The target is Fas apoptotic inhibitory molecule 1: MAKSDLVADWDVELSDKMHKIQFEHGSLSGKRVIWVDDEEVMRKDFVFDLVGSETFNLMGNRMKISISCEGFDYMYTLTVNNVNLEKFTKQQSLLLQTWNFEDRGNKHRVVLEKDSLDVWADGKKVETQIEFVNDGTVTHFTLEPDKSAWIMAGHSGKRKVGMVYKLVIDGCEIKTEDS

The starting design is a 68-residue minibinder: SRRLTPEERAELEREEYRMRREETRLWNQLIEVENSEDGDEELADELYEQAKELYHERLAVMERLRQN

Here is the predicted structure of the unmutated complex.
Amino acid sequence: MAKSDLVADWDVELSDKMHKIQFEHGSLSGKRVIWVDDEEVMRKDFVFDLVGSETFNLMGNRMKISISCEGFDYMYTLTVNNVNLEKFTKQQSLLLQTWNFEDRGNKHRVVLEKDSLDVWADGKKVETQIEFVNDGTVTHFTLEPDKSAWIMAGHSGKRKVGMVYKLVIDGCEIKTEDS
Amino acid sequence: SRRLTPEERAELEREEYRMRREETRLWNQLIEVENSEDGDEELADELYEQAKELYHERLAVMERLRQN
């Protein structure tokens, strides 16, 4: 189905994946349509008020799309948990450590939430075991039935570097592609 | 140190978690301040000392958990 009145397209990084949020708005009809990852999640074909907001939940986060007017132009914004998208994106980049890599032709995404030490593998939260070691932690998990993995978290001792995170799968360190 | 009861271990685990969350917040604030064009060096120094102090306190808790 064509998105004939598309006015906004936002990327939102969450622990499970990078989500795409798209918004349609009819400047005369007040039409509002919300798309999440190319799936329609809300449609209003006519809305008397041409400005306002729409809310929805995504992975336990409260999303709000706001429509406002400045002169003759509409402005569209997305907030996540009452934080504008730019600030939220920065917060996520600091909270999440992400590894994107390829193993035997298959693409994988592993995400560590730095505060909880929860691990997400290919969109799913996995069972973990935390081991406390000298100067840090090692979080153990299984990527596949025959692949043991662990993430070391420790302080580098350098102010400009801070905390460092290393992912090891079957004894091989995985380098991040988007560092 | 002597062996922890299950209740004592659970309390230390909760304490380590609370410290880890606050420490993460401080490190993130430091990164934001140091990357800012304003360059508030006094705030950055204060955040660094707070994060470092909390890190060392958390290490002591982690050592107790490691040794049991």

The site spans target Leu94 on a helix, Leu117, Phe132 and His155 on strands, and Asp115, Asp135 and Arg159 in loops. Two binder helices meet this mixture of nonpolar and charged groups. Below, residues numbered up to 68 are the binder's, and higher numbers are the target's. All structures and outcomes are computed, so experiments might show otherwise.

The first variant combines p.Arg20Glu, p.Leu59Val and p.Glu63Arg. Binder Arg20 hydrogen-bonds to the backbone of target Asp115 and rests on Leu117, Leu59 contacts Asp135, and Glu63 grazes Asn134. Per the model, these edits probably lower affinity sharply. No reliable pose emerges. Glutamate cannot replace arginine as a hydrogen-bond donor and may repel Asp115, although the other edits could share the blame.

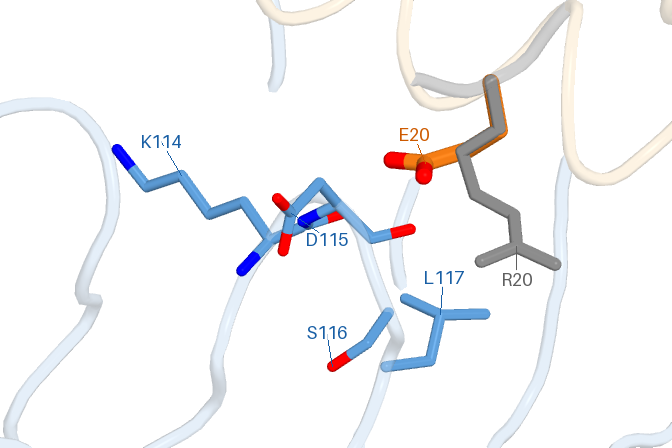
The p.Arg20Glu edit is overlaid on the earlier pose, with the old side chain gray, the new one orange, and target Lys114, Asp115, Ser116 and Leu117 blue. Throughout, dashed lines are the polar contacts of just the one model drawn; the description keeps to bonds found in a majority of the models.

Again from the starting design, p.Arg21Lys and p.Ile31His alter residues that only brush target Asp115 and Leu94, respectively. This variant wins on predicted affinity and becomes the best design so far. Lys21 remains marginal, but His31 settles against Leu94, and binder Glu41 gains a salt bridge to Arg159. Closer packing at Leu94 may explain the gain, though neither edit is tested alone.

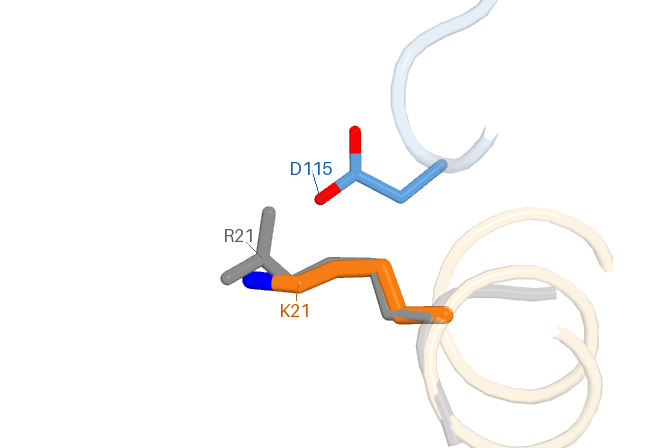
The p.Arg21Lys edit is shown beside target Asp115.

The pair p.Glu32Val and p.Glu34Ala replaces one glutamate lying against target Leu94 and another salt-bridged to Arg159. As a result, computed affinity decreases. Val32 has no lasting contact and Ala34 just reaches Lys160. The binder shifts, gaining some contacts but losing others, including Arg20's bond to Asp115. The missing salt bridge may have helped hold it in register.

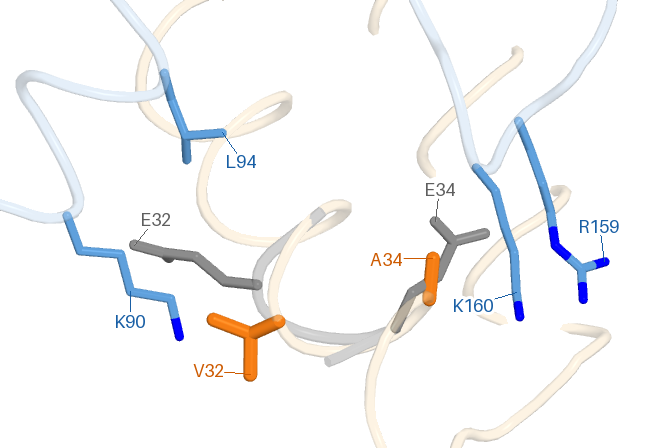
The p.Glu34Ala and p.Glu32Val edits appear with target Lys90, Leu94, Arg159 and Lys160.

Next, p.Arg9Lys changes a residue with no stable target contact, and p.Ala44Met one at the fringe of Arg159. The model suggests that the pair lowers affinity. Lys9 stays uninvolved, while Met44 leans on Arg159. The contacts do not explain the loss, but they show that added packing need not help.

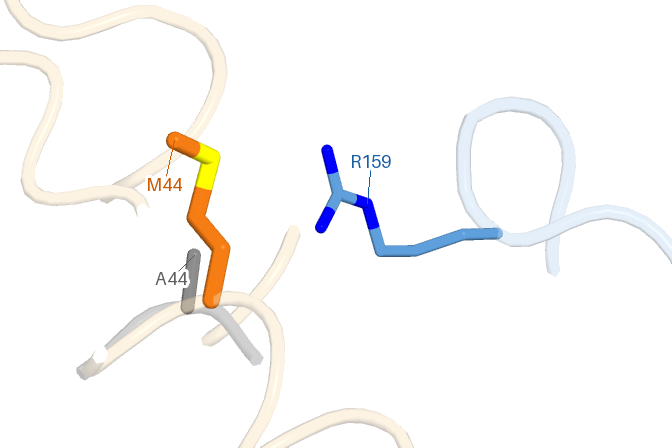
The p.Ala44Met edit is shown beside target Arg159.

The single edit p.Arg20Leu removes a side chain that now hydrogen-bonds to the backbones of target Asp115 and Ser116 and lies on Leu117. Against the best design so far, it loses heavily on predicted affinity. The binder has no dependable placement. Leucine offers nonpolar surface but no hydrogen-bond donor, which suggests that arginine's reach and polar tip are what this loop needs.

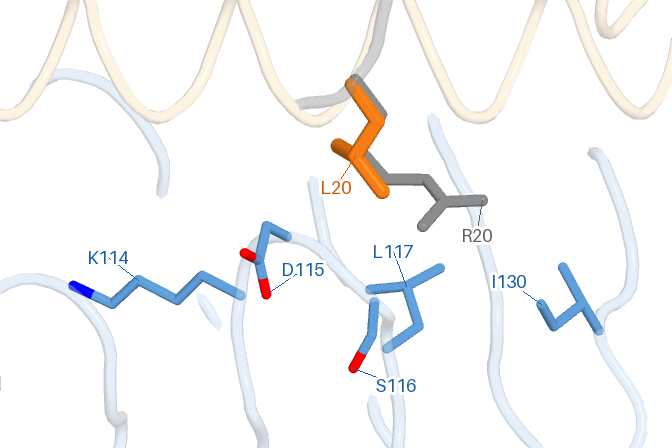
The p.Arg20Leu edit is overlaid on the earlier pose with target Lys114, Asp115, Ser116, Leu117 and Ile130.

In p.Glu16Ser with p.Ala44Ser, the old glutamate rests on target Phe132 and the alanine skims Arg159. With these edits, modelled affinity decreases steeply. Ser44 contacts Arg159, but Ser16 loses Phe132. In a shifted pose, Arg20 trades its backbone hydrogen bonds for a salt bridge to Asp115. Serine is plausibly too short to cover the aromatic ring as glutamate does.

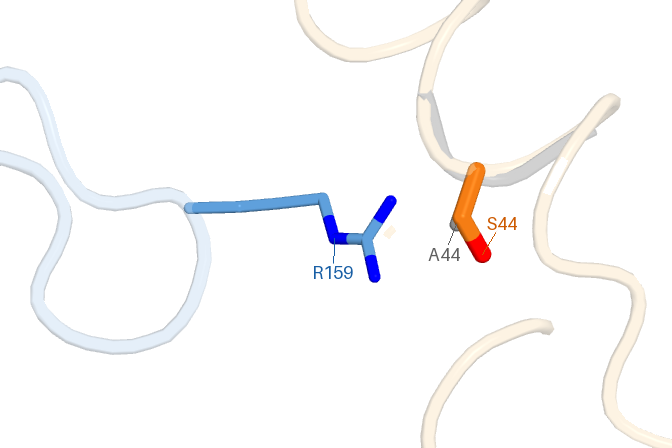
The p.Ala44Ser edit appears by target Arg159, with the old binder overlaid on the new pose.

The edits p.Trp27Gln and p.Tyr55Leu remove two aromatics that touch target His155. Trp27 also meets Met163, and Tyr55 hydrogen-bonds to the Asp135 backbone. Per the model, the pair probably lowers affinity. Leu55 lies against His155 and Met163, Gln27 finds no steady partner, and the binder slides, breaking Arg20's bond to Asp115. Loss of the broad indole surface is one possible cause.

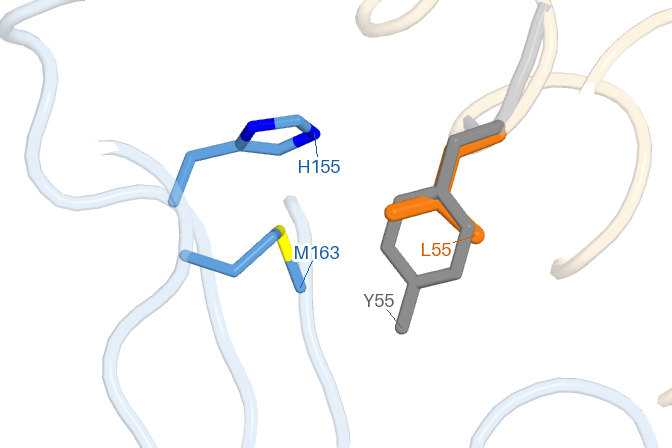
The p.Tyr55Leu edit appears by target His155 and Met163, with the old binder overlaid on the new pose.

On its own, p.Glu34Tyr replaces a salt-bridge partner of target Arg159. The variant loses by a wide margin on predicted affinity. No credible pose is found. An aromatic ring can stack on arginine, but here it apparently cannot stand in for a negative charge.

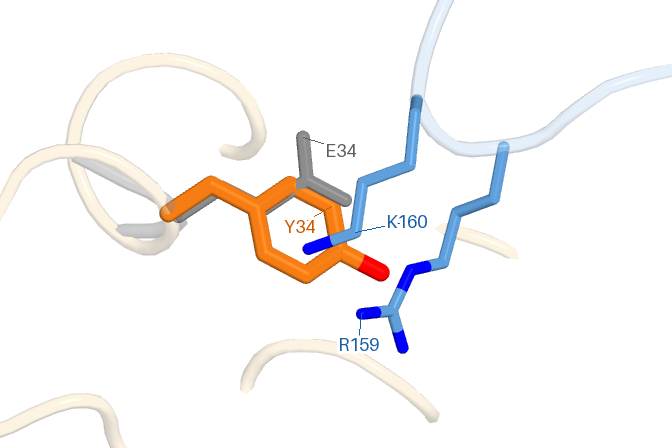
The p.Glu34Tyr edit is overlaid on the earlier pose with target Arg159 and Lys160.

The edit p.Tyr55Ala trims away the ring that touches target His155 and the hydroxyl that can bond to the Asp135 backbone. As a result, computed affinity increases, and the edit is kept. Ala55 still contacts His155, which gains a hydrogen bond from binder Glu23 and packing from Leu59. Trp27 leaves His155, and Arg66 releases Asn134. A small residue seems to let its neighbours close around the histidine, outweighing the lost bonds.

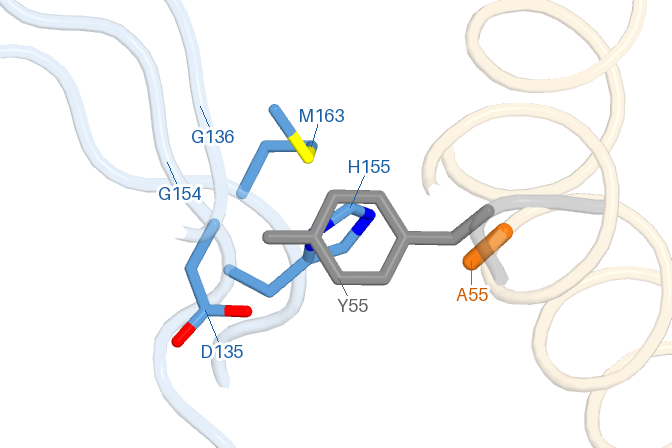
The p.Tyr55Ala edit is shown with target Asp135, Gly136, Gly154, His155 and Met163.

Another variant joins p.Glu34Arg, p.Arg58Leu and p.Leu59Ala. Glu34 pairs with target Arg159, Arg58 lightly touches His155 and Met163, and Leu59 sits against Asp135 and His155. The model indicates that the set greatly lowers affinity. The pose becomes uncertain. Placing a positive charge opposite Arg159 is a likely cause, consistent with the tyrosine result, though the other edits may contribute.

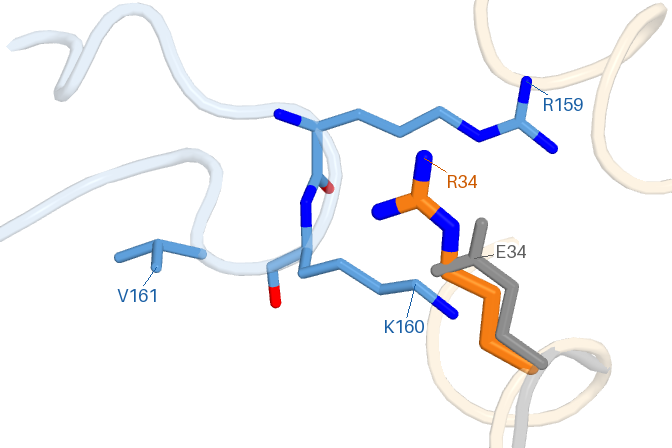
The p.Glu34Arg edit is overlaid on the earlier pose with target Arg159, Lys160 and Val161.

Of p.Arg25Trp, p.Ala51Ile and p.Arg66Ala, only the third alters a steady contact, that of Arg66 with target Phe132 and Val133. Against the best design so far, this variant wins decisively on predicted affinity, and all three edits carry forward. Ala66 retains Val133 and Lys21 now rests on Asp115, while Trp25 and Ile51 make no persistent target contact. These small changes do not explain so large a gain. Better packing within the binder, or reduced positive charge, might contribute.

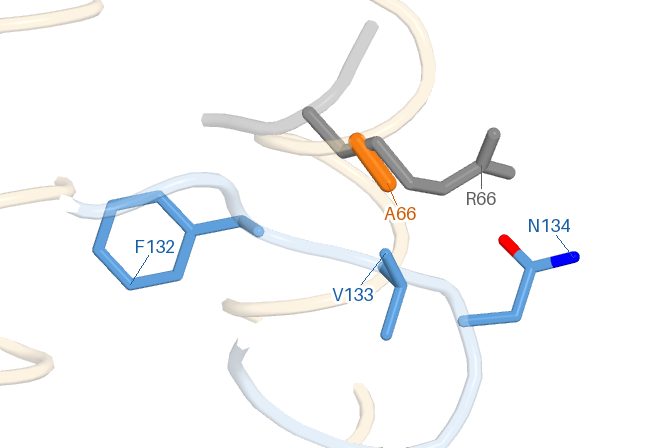
The p.Arg66Ala edit is shown with target Phe132, Val133 and Asn134.

With p.Lys21Arg and p.Trp27Phe, the outgoing lysine contacts target Asp115, and the tryptophan now lies across Arg159 and Gly162. Following these edits, modelled affinity decreases. Arg21 adds a salt bridge to Asp115 and Arg58 a hydrogen bond to His155, but Phe27 keeps only Gly162. The smaller ring may give up more than the new polar contacts return.

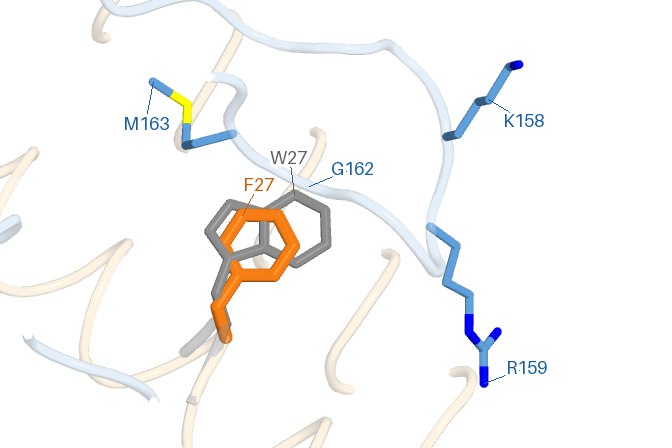
The p.Trp27Phe edit is shown with target Lys158, Arg159, Gly162 and Met163.

The edit p.Trp27Tyr changes only that tryptophan, with its hold on target Arg159 and Gly162. Per the model, it probably lowers affinity. Tyr27 touches Gly162 and Met163, binder Leu30 picks up Arg159, and Lys21 loses its packing on Asp115. Together with the glutamine and phenylalanine variants, this suggests that the larger indole best fits this loop.

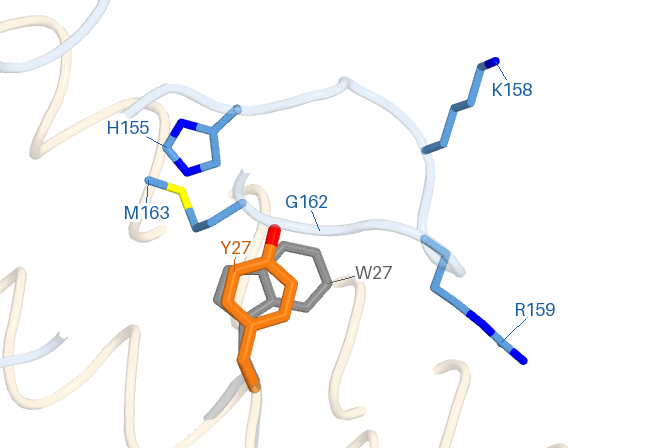
The p.Trp27Tyr edit is shown with target His155, Lys158, Arg159, Gly162 and Met163.

Now made alone, p.Glu32Val replaces a glutamate that at this stage only skirts target Gln91 and Leu94. The variant loses badly on predicted affinity. Val32 meets Leu95, Lys114 and Asp115, but in a different pose. An exposed charge may help specify the binder's orientation even when it touches little.

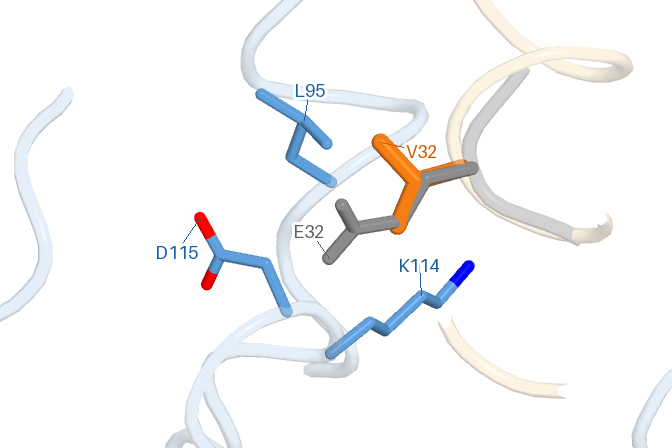
The p.Glu32Val edit appears by target Leu95, Lys114 and Asp115, with the old binder overlaid on the new pose.

The edits p.Thr24Val and p.Asn28Val replace polar residues, Thr24 lying against target Lys114 and Asp115, and Asn28 against Leu94. As a result, computed affinity increases, and both are retained. Val24 keeps the same partners, while Val28 covers Leu94 and Leu95. Target Gln91 gains packing from Trp25 and a hydrogen bond from Glu32. Nonpolar surface probably suits the leucines better, although the two edits cannot be separated.

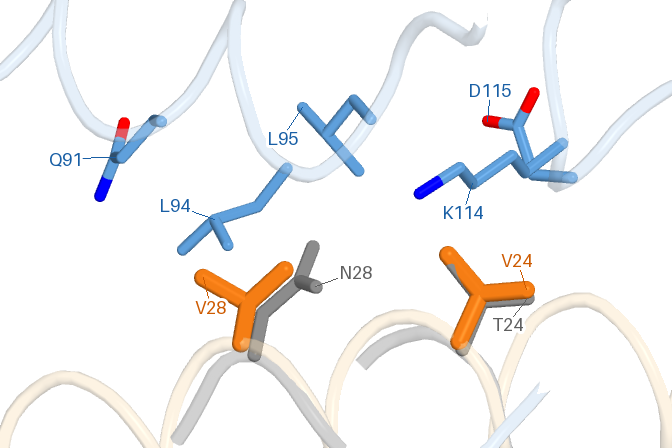
The p.Thr24Val and p.Asn28Val edits appear with target Gln91, Leu94, Leu95, Lys114 and Asp115.

In p.Glu23Asn with p.Ala44Asp, the old glutamate lies against target His155 and hydrogen-bonds to it, while the alanine grazes Arg159. The model predicts that the pair lowers affinity severely. No trustworthy pose remains. Asparagine may be too short to reach His155, or Asp44 may crowd the binder's nearby acidic residues.

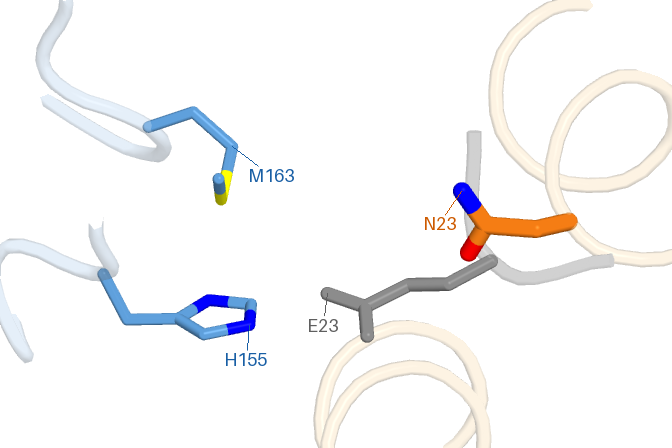
The p.Glu23Asn edit is shown with target His155 and Met163.

The best design overall carries p.Arg21Lys, p.Thr24Val, p.Arg25Trp, p.Asn28Val, p.Ile31His, p.Ala51Ile, p.Tyr55Ala and p.Arg66Ala, and is predicted to bind far better than the start. Its sequence is: SRRLTPEERAELEREEYRMRKEEVWLWVQLHEVENSEDGDEELADELYEQIKELAHERLAVMERLAQN

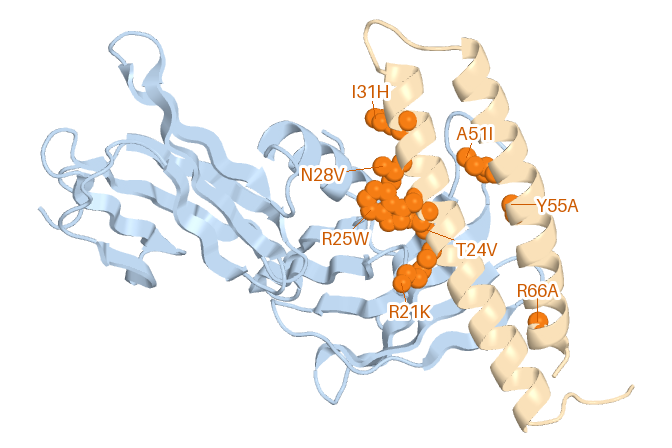
The whole final complex shows the target in pale blue and the binder in pale orange, with side chains that differ from the start as orange spheres.

The predictions favor a binder with arginine at 20 to hydrogen-bond to the backbone of target Asp115 and Ser116, glutamate at 34 to pair with Arg159, and tryptophan at 27 to cover Arg159 and Gly162. They also favor glutamate at 32, near Gln91, and alanine over tyrosine at 55, beside His155. Single edits support each of these choices.

Less directly, grouped edits favor valines at 24 and 28 and histidine at 31, along the surface running from target Asp115 to Leu94, and keeping Glu16 on Phe132 and Glu23 on His155. Trp25, Ile51 and Ala66 are favored as a set. The changes to avoid are removing the charges at 20, 32 or 34 and shrinking the ring at 27. Every variant that enlarges Ala44 also fares worse, though always alongside another edit. In these models, new contacts do not compensate when they come with a displaced binder.